Client: Which surface of profilin does this minibinder cover?

The target sequence is: MSWDSYISSLTQSEWVDDAVILGATPGQESIWASAPGGWLSGVTAAEVKAILNTDRGKLFCNGVTLAGKRCTVVRDALFVDGQFTMDVKMKTSEKEPDPFSLTIGKSISALIIAKGVKDAHGGKVNPPVFDMALYLRKMNM

The starting binder is: DEYKAFLKFMAKQFNMSEEEFYKVVEEMAKNEDIFDQLDDQIDAILDDEDDFKEGKELLAEDSENGEEILKMSKEELKEYVKELFRNQ

Consultant: It covers profilin's helix bearing Phe60 and Cys61, the strand from Thr72 to Asp76, and nearby Lys89 and Lys91, with His121 to Gly123 at the edge. All structures and effects discussed here are model predictions, untested by experiment.

Client: What does Asp48Glu do in the binder's loop after helix 3?

Consultant: Predicted binding is improved, and this mutant becomes the running best. Asp48 only grazes the target, whereas Glu48 forms a salt bridge with target Lys89 and a hydrogen bond to the Gly122 backbone. The extra methylene probably brings the carboxylate within reach.

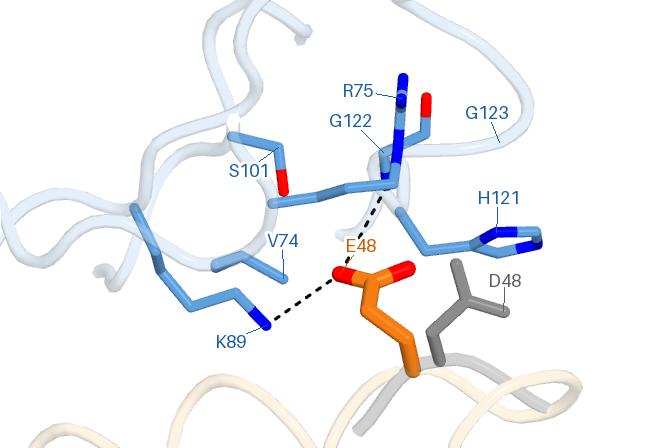
Asp48Glu near target Lys89 and Gly122, with the old side chain gray, the new one orange and target residues blue. Throughout, dashed lines are the polar contacts of just the one model drawn; the text goes by what most predictions agree on, which may be fewer bonds.

Client: What about Met16Tyr, Gln41Leu and Glu48Asp together?

Consultant: Predicted binding is much weaker. Binder loop residue 16 leaves target Arg56, Leu41 in helix 3 cannot make glutamine's hydrogen bond to the target Phe60 backbone, and Asp48 loses both of glutamate's polar links. The blame cannot be apportioned from this mutant.

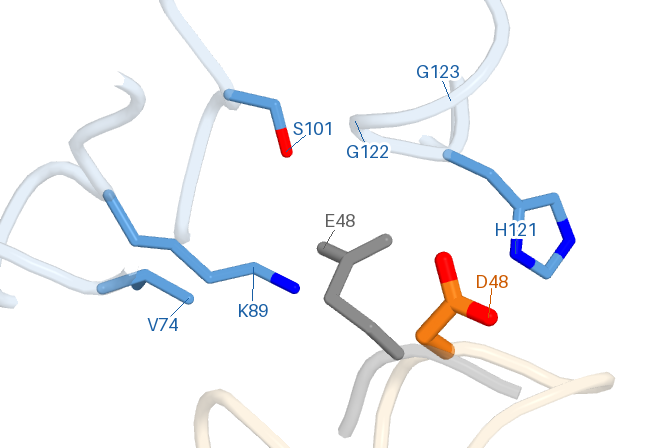
Glu48Asp near target Lys89, His121 and Gly122.

Client: And Gln37Glu, Gln41Lys and Ala44Trp in helix 3, with Glu48Asp?

Consultant: That set is predicted to be strongly deleterious. Glu37 pairs with target Lys91, Lys41 bonds to the target backbone, and Trp44 lies against target Val74 and Arg75. However, the Glu48 links disappear and the binder's helix 1 loses contacts, which may outweigh those gains.

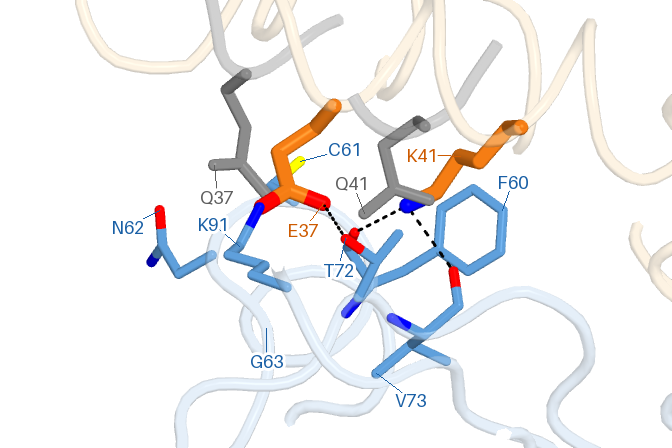
Gln37Glu and Gln41Lys near target Phe60, Thr72 and Lys91.

Client: How does Glu48Ala fare?

Consultant: Predicted binding is reduced. Alanine makes no lasting target contact, supporting the idea that glutamate's reach to profilin's Lys89 and Gly122 matters.

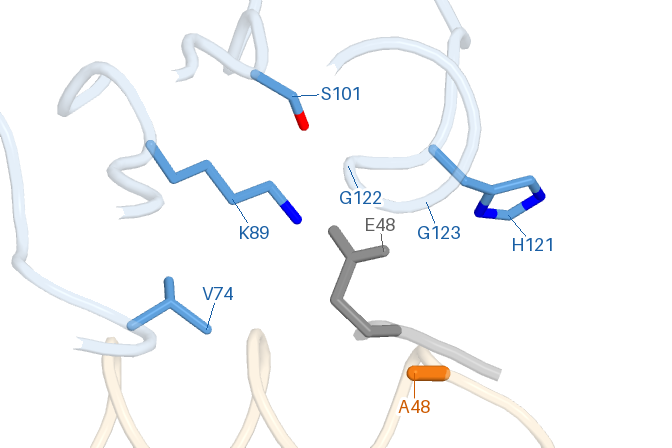
Glu48Ala near target Lys89 and Gly122.

Client: What about Ile45Asn in helix 3?

Consultant: It is predicted to be about neutral and is not kept. A glancing contact with target Val74 becomes a hydrogen bond to its backbone, but binder Gln41 switches backbone partners and leaves target Thr72, perhaps cancelling any gain.

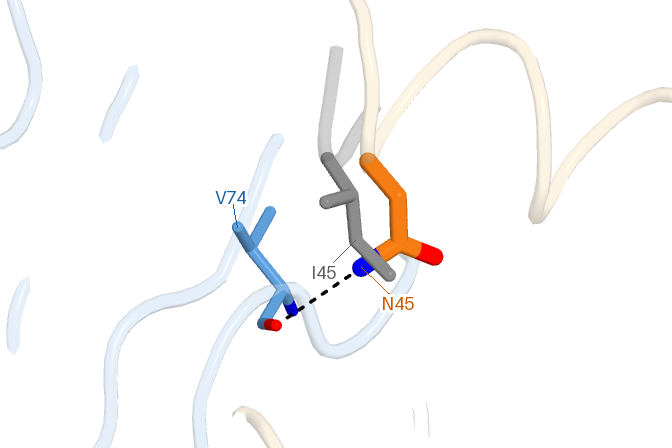
Ile45Asn beside target Val74.

Client: And Met10Ile in helix 1, with Met16Ile and Ile45Val?

Consultant: The modelled interaction gets far weaker. Residue 10 loses target Phe60, residue 16 loses target Arg56, and Val45 has no steady partner. The binder's Glu48 salt bridge also goes. Shorter, branched side chains may lack the necessary reach, though none is examined alone.

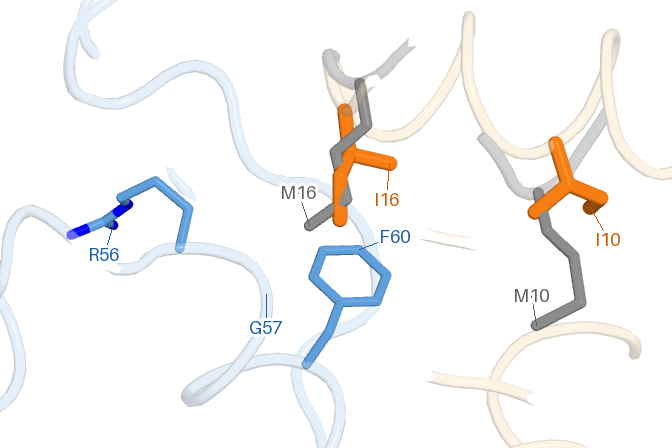
Met16Ile and Met10Ile near target Arg56, Gly57 and Phe60.

Client: What happens with Gln13Leu in helix 1, plus Asp36Glu and Gln37Asn?

Consultant: They are predicted to impair binding. Residue 13 loses its backbone hydrogen bond with target Asp76, a possible cause. Residue 36 stays off the interface, while Asn37 trades the target Phe60 backbone for bonds to the Cys61 backbone and Lys91.

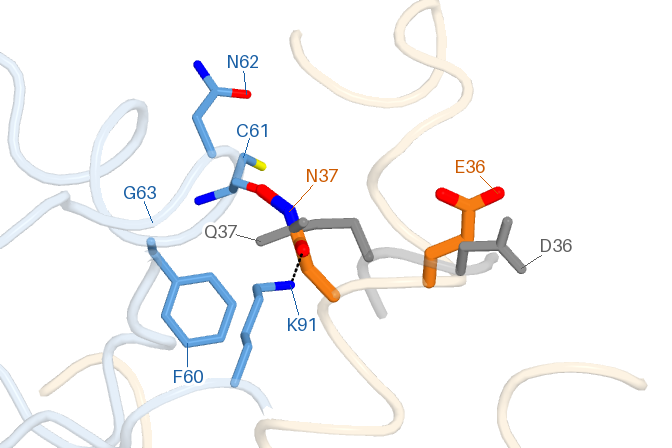
Gln37Asn and Asp36Glu with target Phe60, Cys61 and Lys91.

Client: What does Gln41Met do?

Consultant: Predicted binding is essentially unchanged, so Gln41 stays. Methionine still touches target Thr72 but gives up target Phe60, as do binder Met10, Phe21 and Val24, while Met16 gains it. The contacts do not explain why this costs so little.

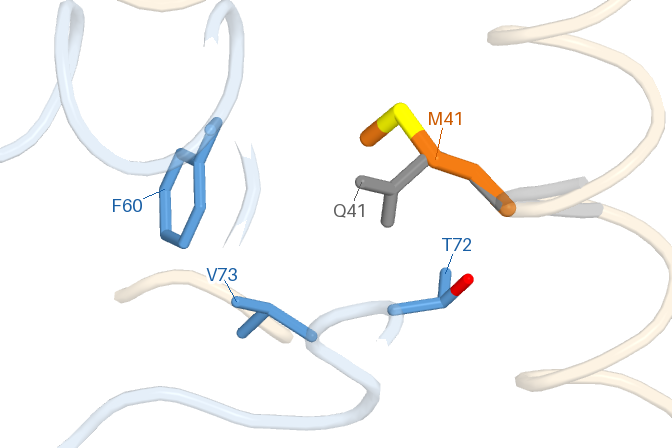
Gln41Met near target Phe60, Thr72 and Val73.

Client: And Asn15Phe, in the loop after helix 1?

Consultant: Predicted binding is weaker. Asparagine touches target Val80 and hydrogen-bonds to the Asp76 backbone. The ring spreads over target Ala77, Val80 and Gln83, but apparently cannot make up for losing that bond.

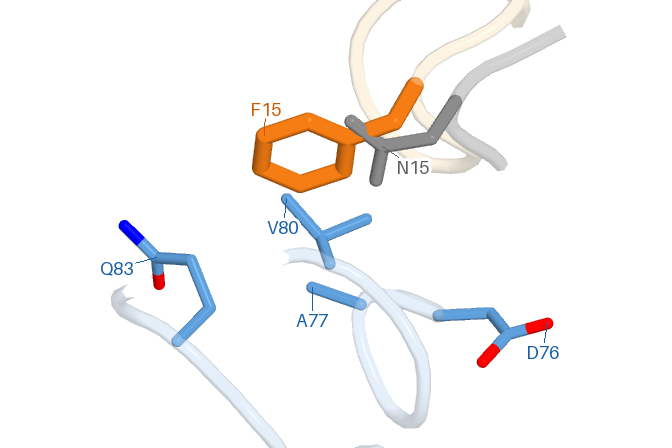
Asn15Phe near target Asp76, Ala77, Val80 and Gln83.

Client: How about Met10Val and Ala44Trp, with Phe21Tyr and Met28Gly in helix 2?

Consultant: This mutant is predicted to be deleterious. Tyr21 still meets target Phe60, but Val10 and Gly28 do not. Trp44 reaches target Val74, Arg75, Asp87 and His121, while binder Asp40 loses its salt bridge to target Lys91. Thinner hydrophobic cover over Phe60 may contribute.

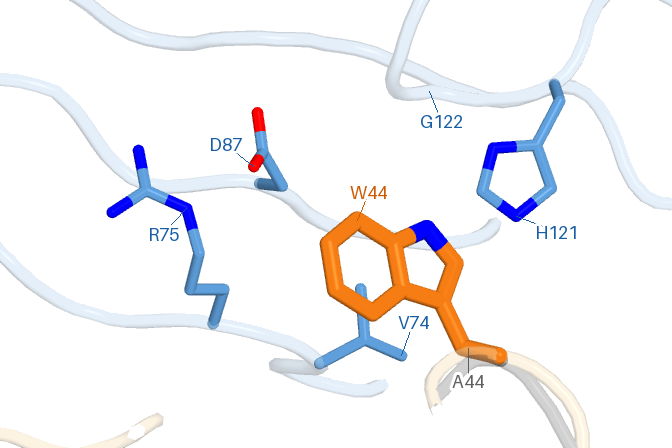
Ala44Trp near target Val74, Arg75, Asp87 and His121, with the old binder overlaid on the new pose.

Client: What about Asp40Glu and Glu48Asp, with Asp51Arg in helix 4?

Consultant: Predicted binding is reduced. Glu40 keeps the bridge to target Lys91, but Asp48 loses target Lys89 and bonds to the Gly123 backbone instead. Arg51 pairs with target Asp87 yet sits near target Arg75, where like charges may repel.

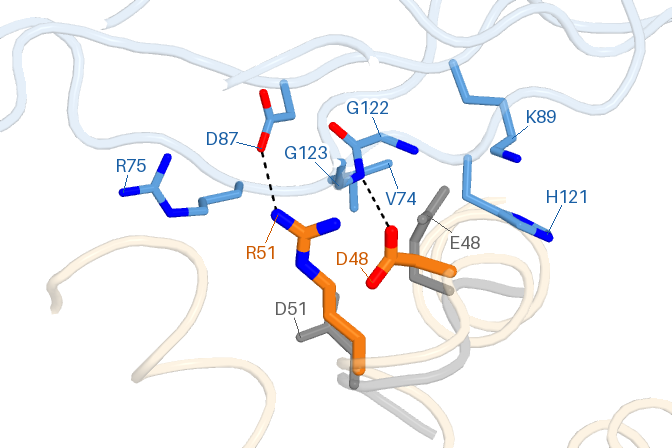
Glu48Asp and Asp51Arg near target Arg75, Asp87, Lys89 and Gly123.

Client: What does Asn15Trp give?

Consultant: The modelled interaction gets weaker. Like phenylalanine, tryptophan covers target Ala77, Val80 and Gln83 but forfeits the Asp76 backbone bond. Both results suggest that this bond is worth more than aromatic surface here.

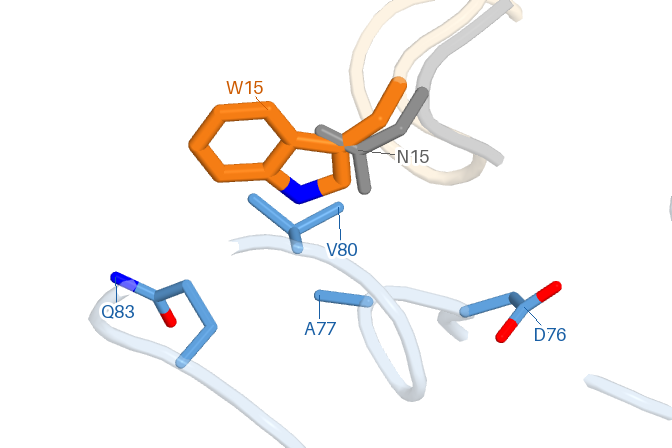
Asn15Trp near target Asp76, Ala77, Val80 and Gln83.

Client: And Phe21Tyr alone?

Consultant: It is predicted to impair binding. Either ring contacts target Phe60, although binder Met10 now loses it. The added hydroxyl may be poorly accommodated in this nonpolar cluster.

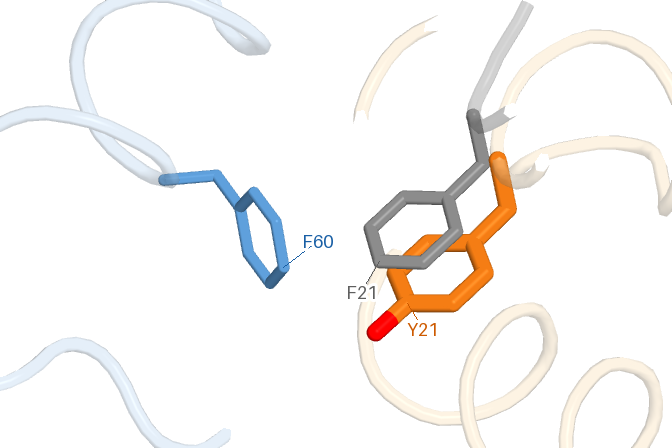
Phe21Tyr beside target Phe60.

Client: And Met16Tyr alone?

Consultant: Predicted binding is greatly reduced. Methionine rests against target Arg56, whereas tyrosine lies on Gly57 and hydrogen-bonds to both residues' backbones. A flexible chain may fit better than a rigid ring, but the contacts do not account for so large a drop.

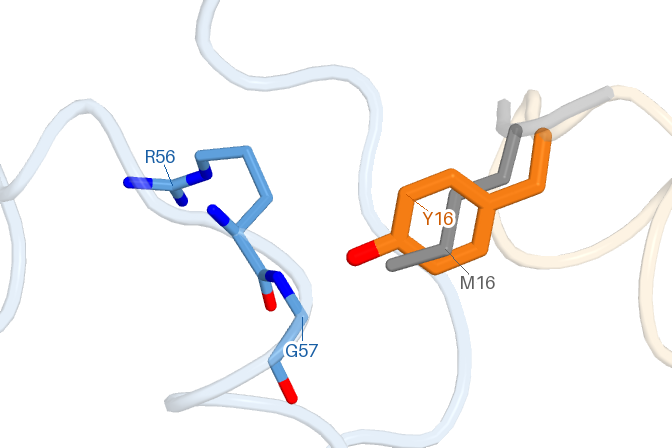
Met16Tyr near target Arg56 and Gly57.

Client: What does Asp51Ile do?

Consultant: It is predicted to be beneficial and joins Glu48 in the running best. Aspartate only brushes target Val74, whereas isoleucine lies against target Arg75, which also gains a salt bridge from binder Asp50. Either the new contacts or the removal of a charge could be responsible.

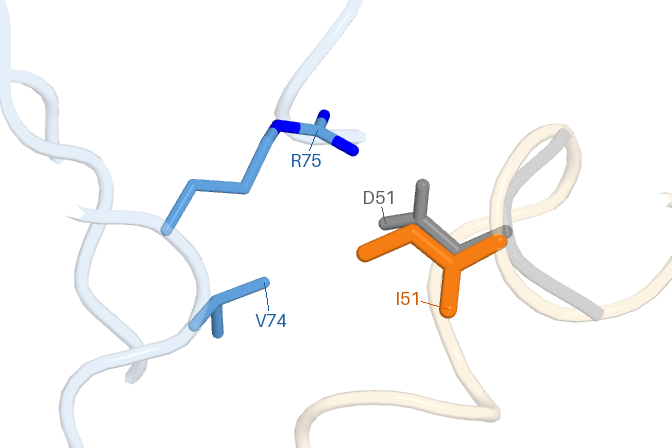
Asp51Ile near target Val74 and Arg75.

Client: How about Gln13Leu, Phe14His, Val24Leu and Gln37Asn?

Consultant: Predicted binding is stronger, and all four are carried forward. Leu13 retains the backbone bond with target Asp76 this time, and His14 keeps target Phe60 and Val73 while losing Val74. In helix 2, Leu24 extends beyond target Phe60 to Gly57 and Cys61, and Asn37 bonds to the target Cys61 backbone and Lys91. Leu13 and Asn37 also occur in an earlier deleterious set, so context seems to matter, and no single mutation can take the credit.

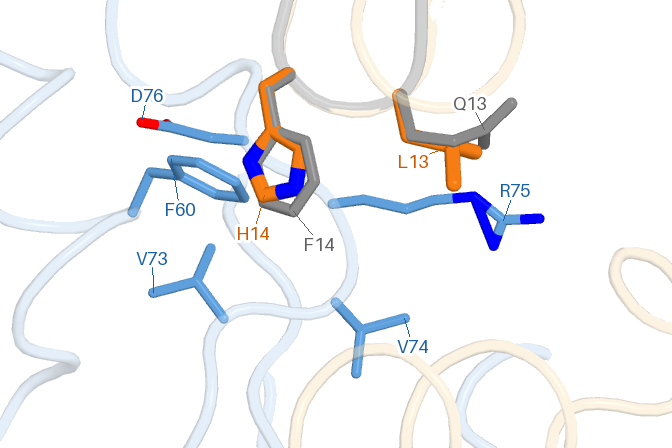
Phe14His and Gln13Leu near target Phe60, Val73 and Asp76.

Client: What happens with Ile51Asn?

Consultant: Predicted binding is about unchanged, and the running best keeps isoleucine. Asn51 merely skims target Val74, and target Arg75 loses both the isoleucine contact and the bridge from binder Asp50. The earlier gain may therefore owe more to removing aspartate from an acidic stretch of the binder than to those contacts.

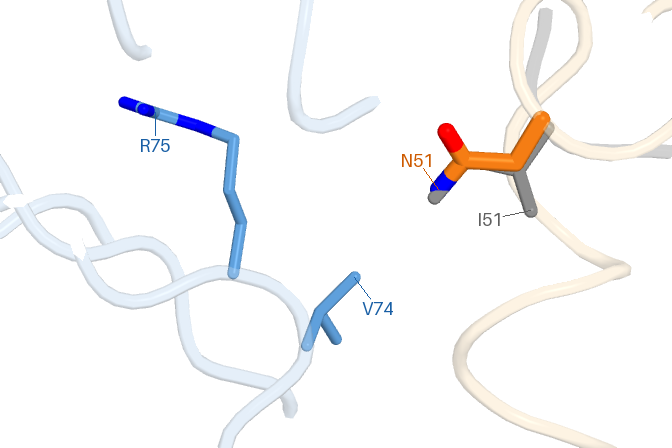
Ile51Asn near target Val74 and Arg75.

Client: And Ile51Asn combined with Ile34Leu in helix 3 and Glu49Pro in helix 4?

Consultant: Together they are predicted to improve binding and become the running best. Pro49 meets target His121, where glutamate has no stable contact, while Leu34 and Asn51 touch the target only lightly. Binder Asp47 gains a bridge to target Lys89, and Glu48 adds a bond to the target Gly123 backbone. Proline may stiffen this segment, but its effect is not isolated.

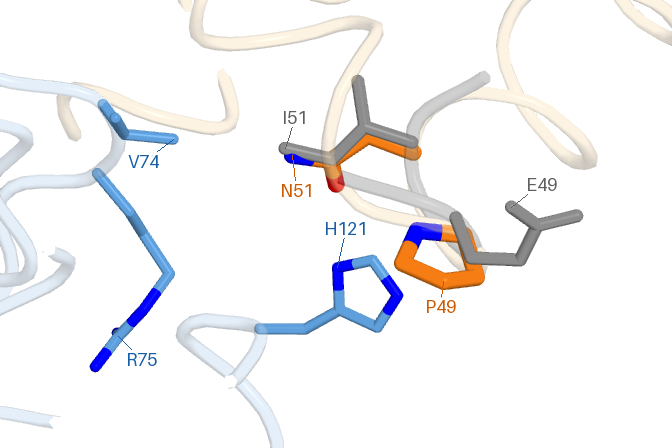
Ile51Asn and Glu49Pro near target Val74, Arg75 and His121.

Client: Which design is best overall?

Consultant: That one, with predicted binding far stronger than at the start. It carries Gln13Leu, Phe14His, Val24Leu, Ile34Leu, Gln37Asn, Asp48Glu, Glu49Pro and Asp51Asn.

Its sequence is: DEYKAFLKFMAKLHNMSEEEFYKLVEEMAKNEDLFDNLDDQIDAILDEPDNFKEGKELLAEDSENGEEILKMSKEELKEYVKELFRNQ

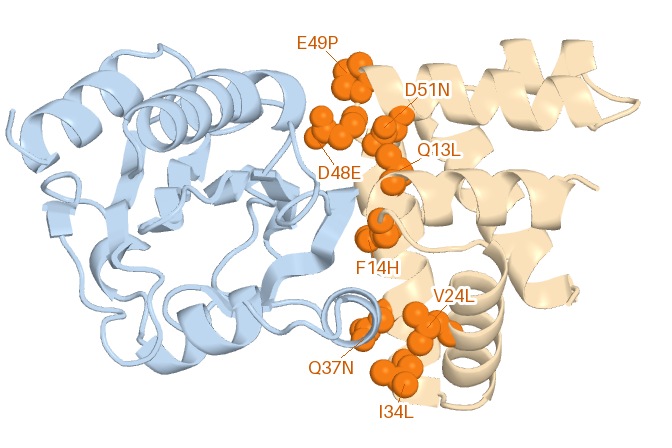
The final complex, with profilin pale blue, the binder pale orange and side chains that differ from the start as orange spheres.

Client: So what does profilin want from a binder?

Consultant: The predictions favor a largely nonpolar cradle around target Gly57, Phe60 and Cys61, built from binder Met10, His14, Met16, Phe21, Leu24, Val25 and Met28. Beside it, the binder's Asn15 and residue 13 backbone hydrogen-bond to target Asp76. Binder Asn37 and Asp40 engage target Lys91, while binder Asp47 and Glu48 pair with target Lys89.

Single mutations most clearly support a long acidic side chain at binder position 48, asparagine at 15, methionine at 16 and phenylalanine at 21, and suggest an uncharged residue at 51. Positions 41 and 45 tolerate some change. The predictions disfavor shortening Glu48, large aromatics at 15, and tyrosine at 16 or 21, even where the replacement makes new contacts.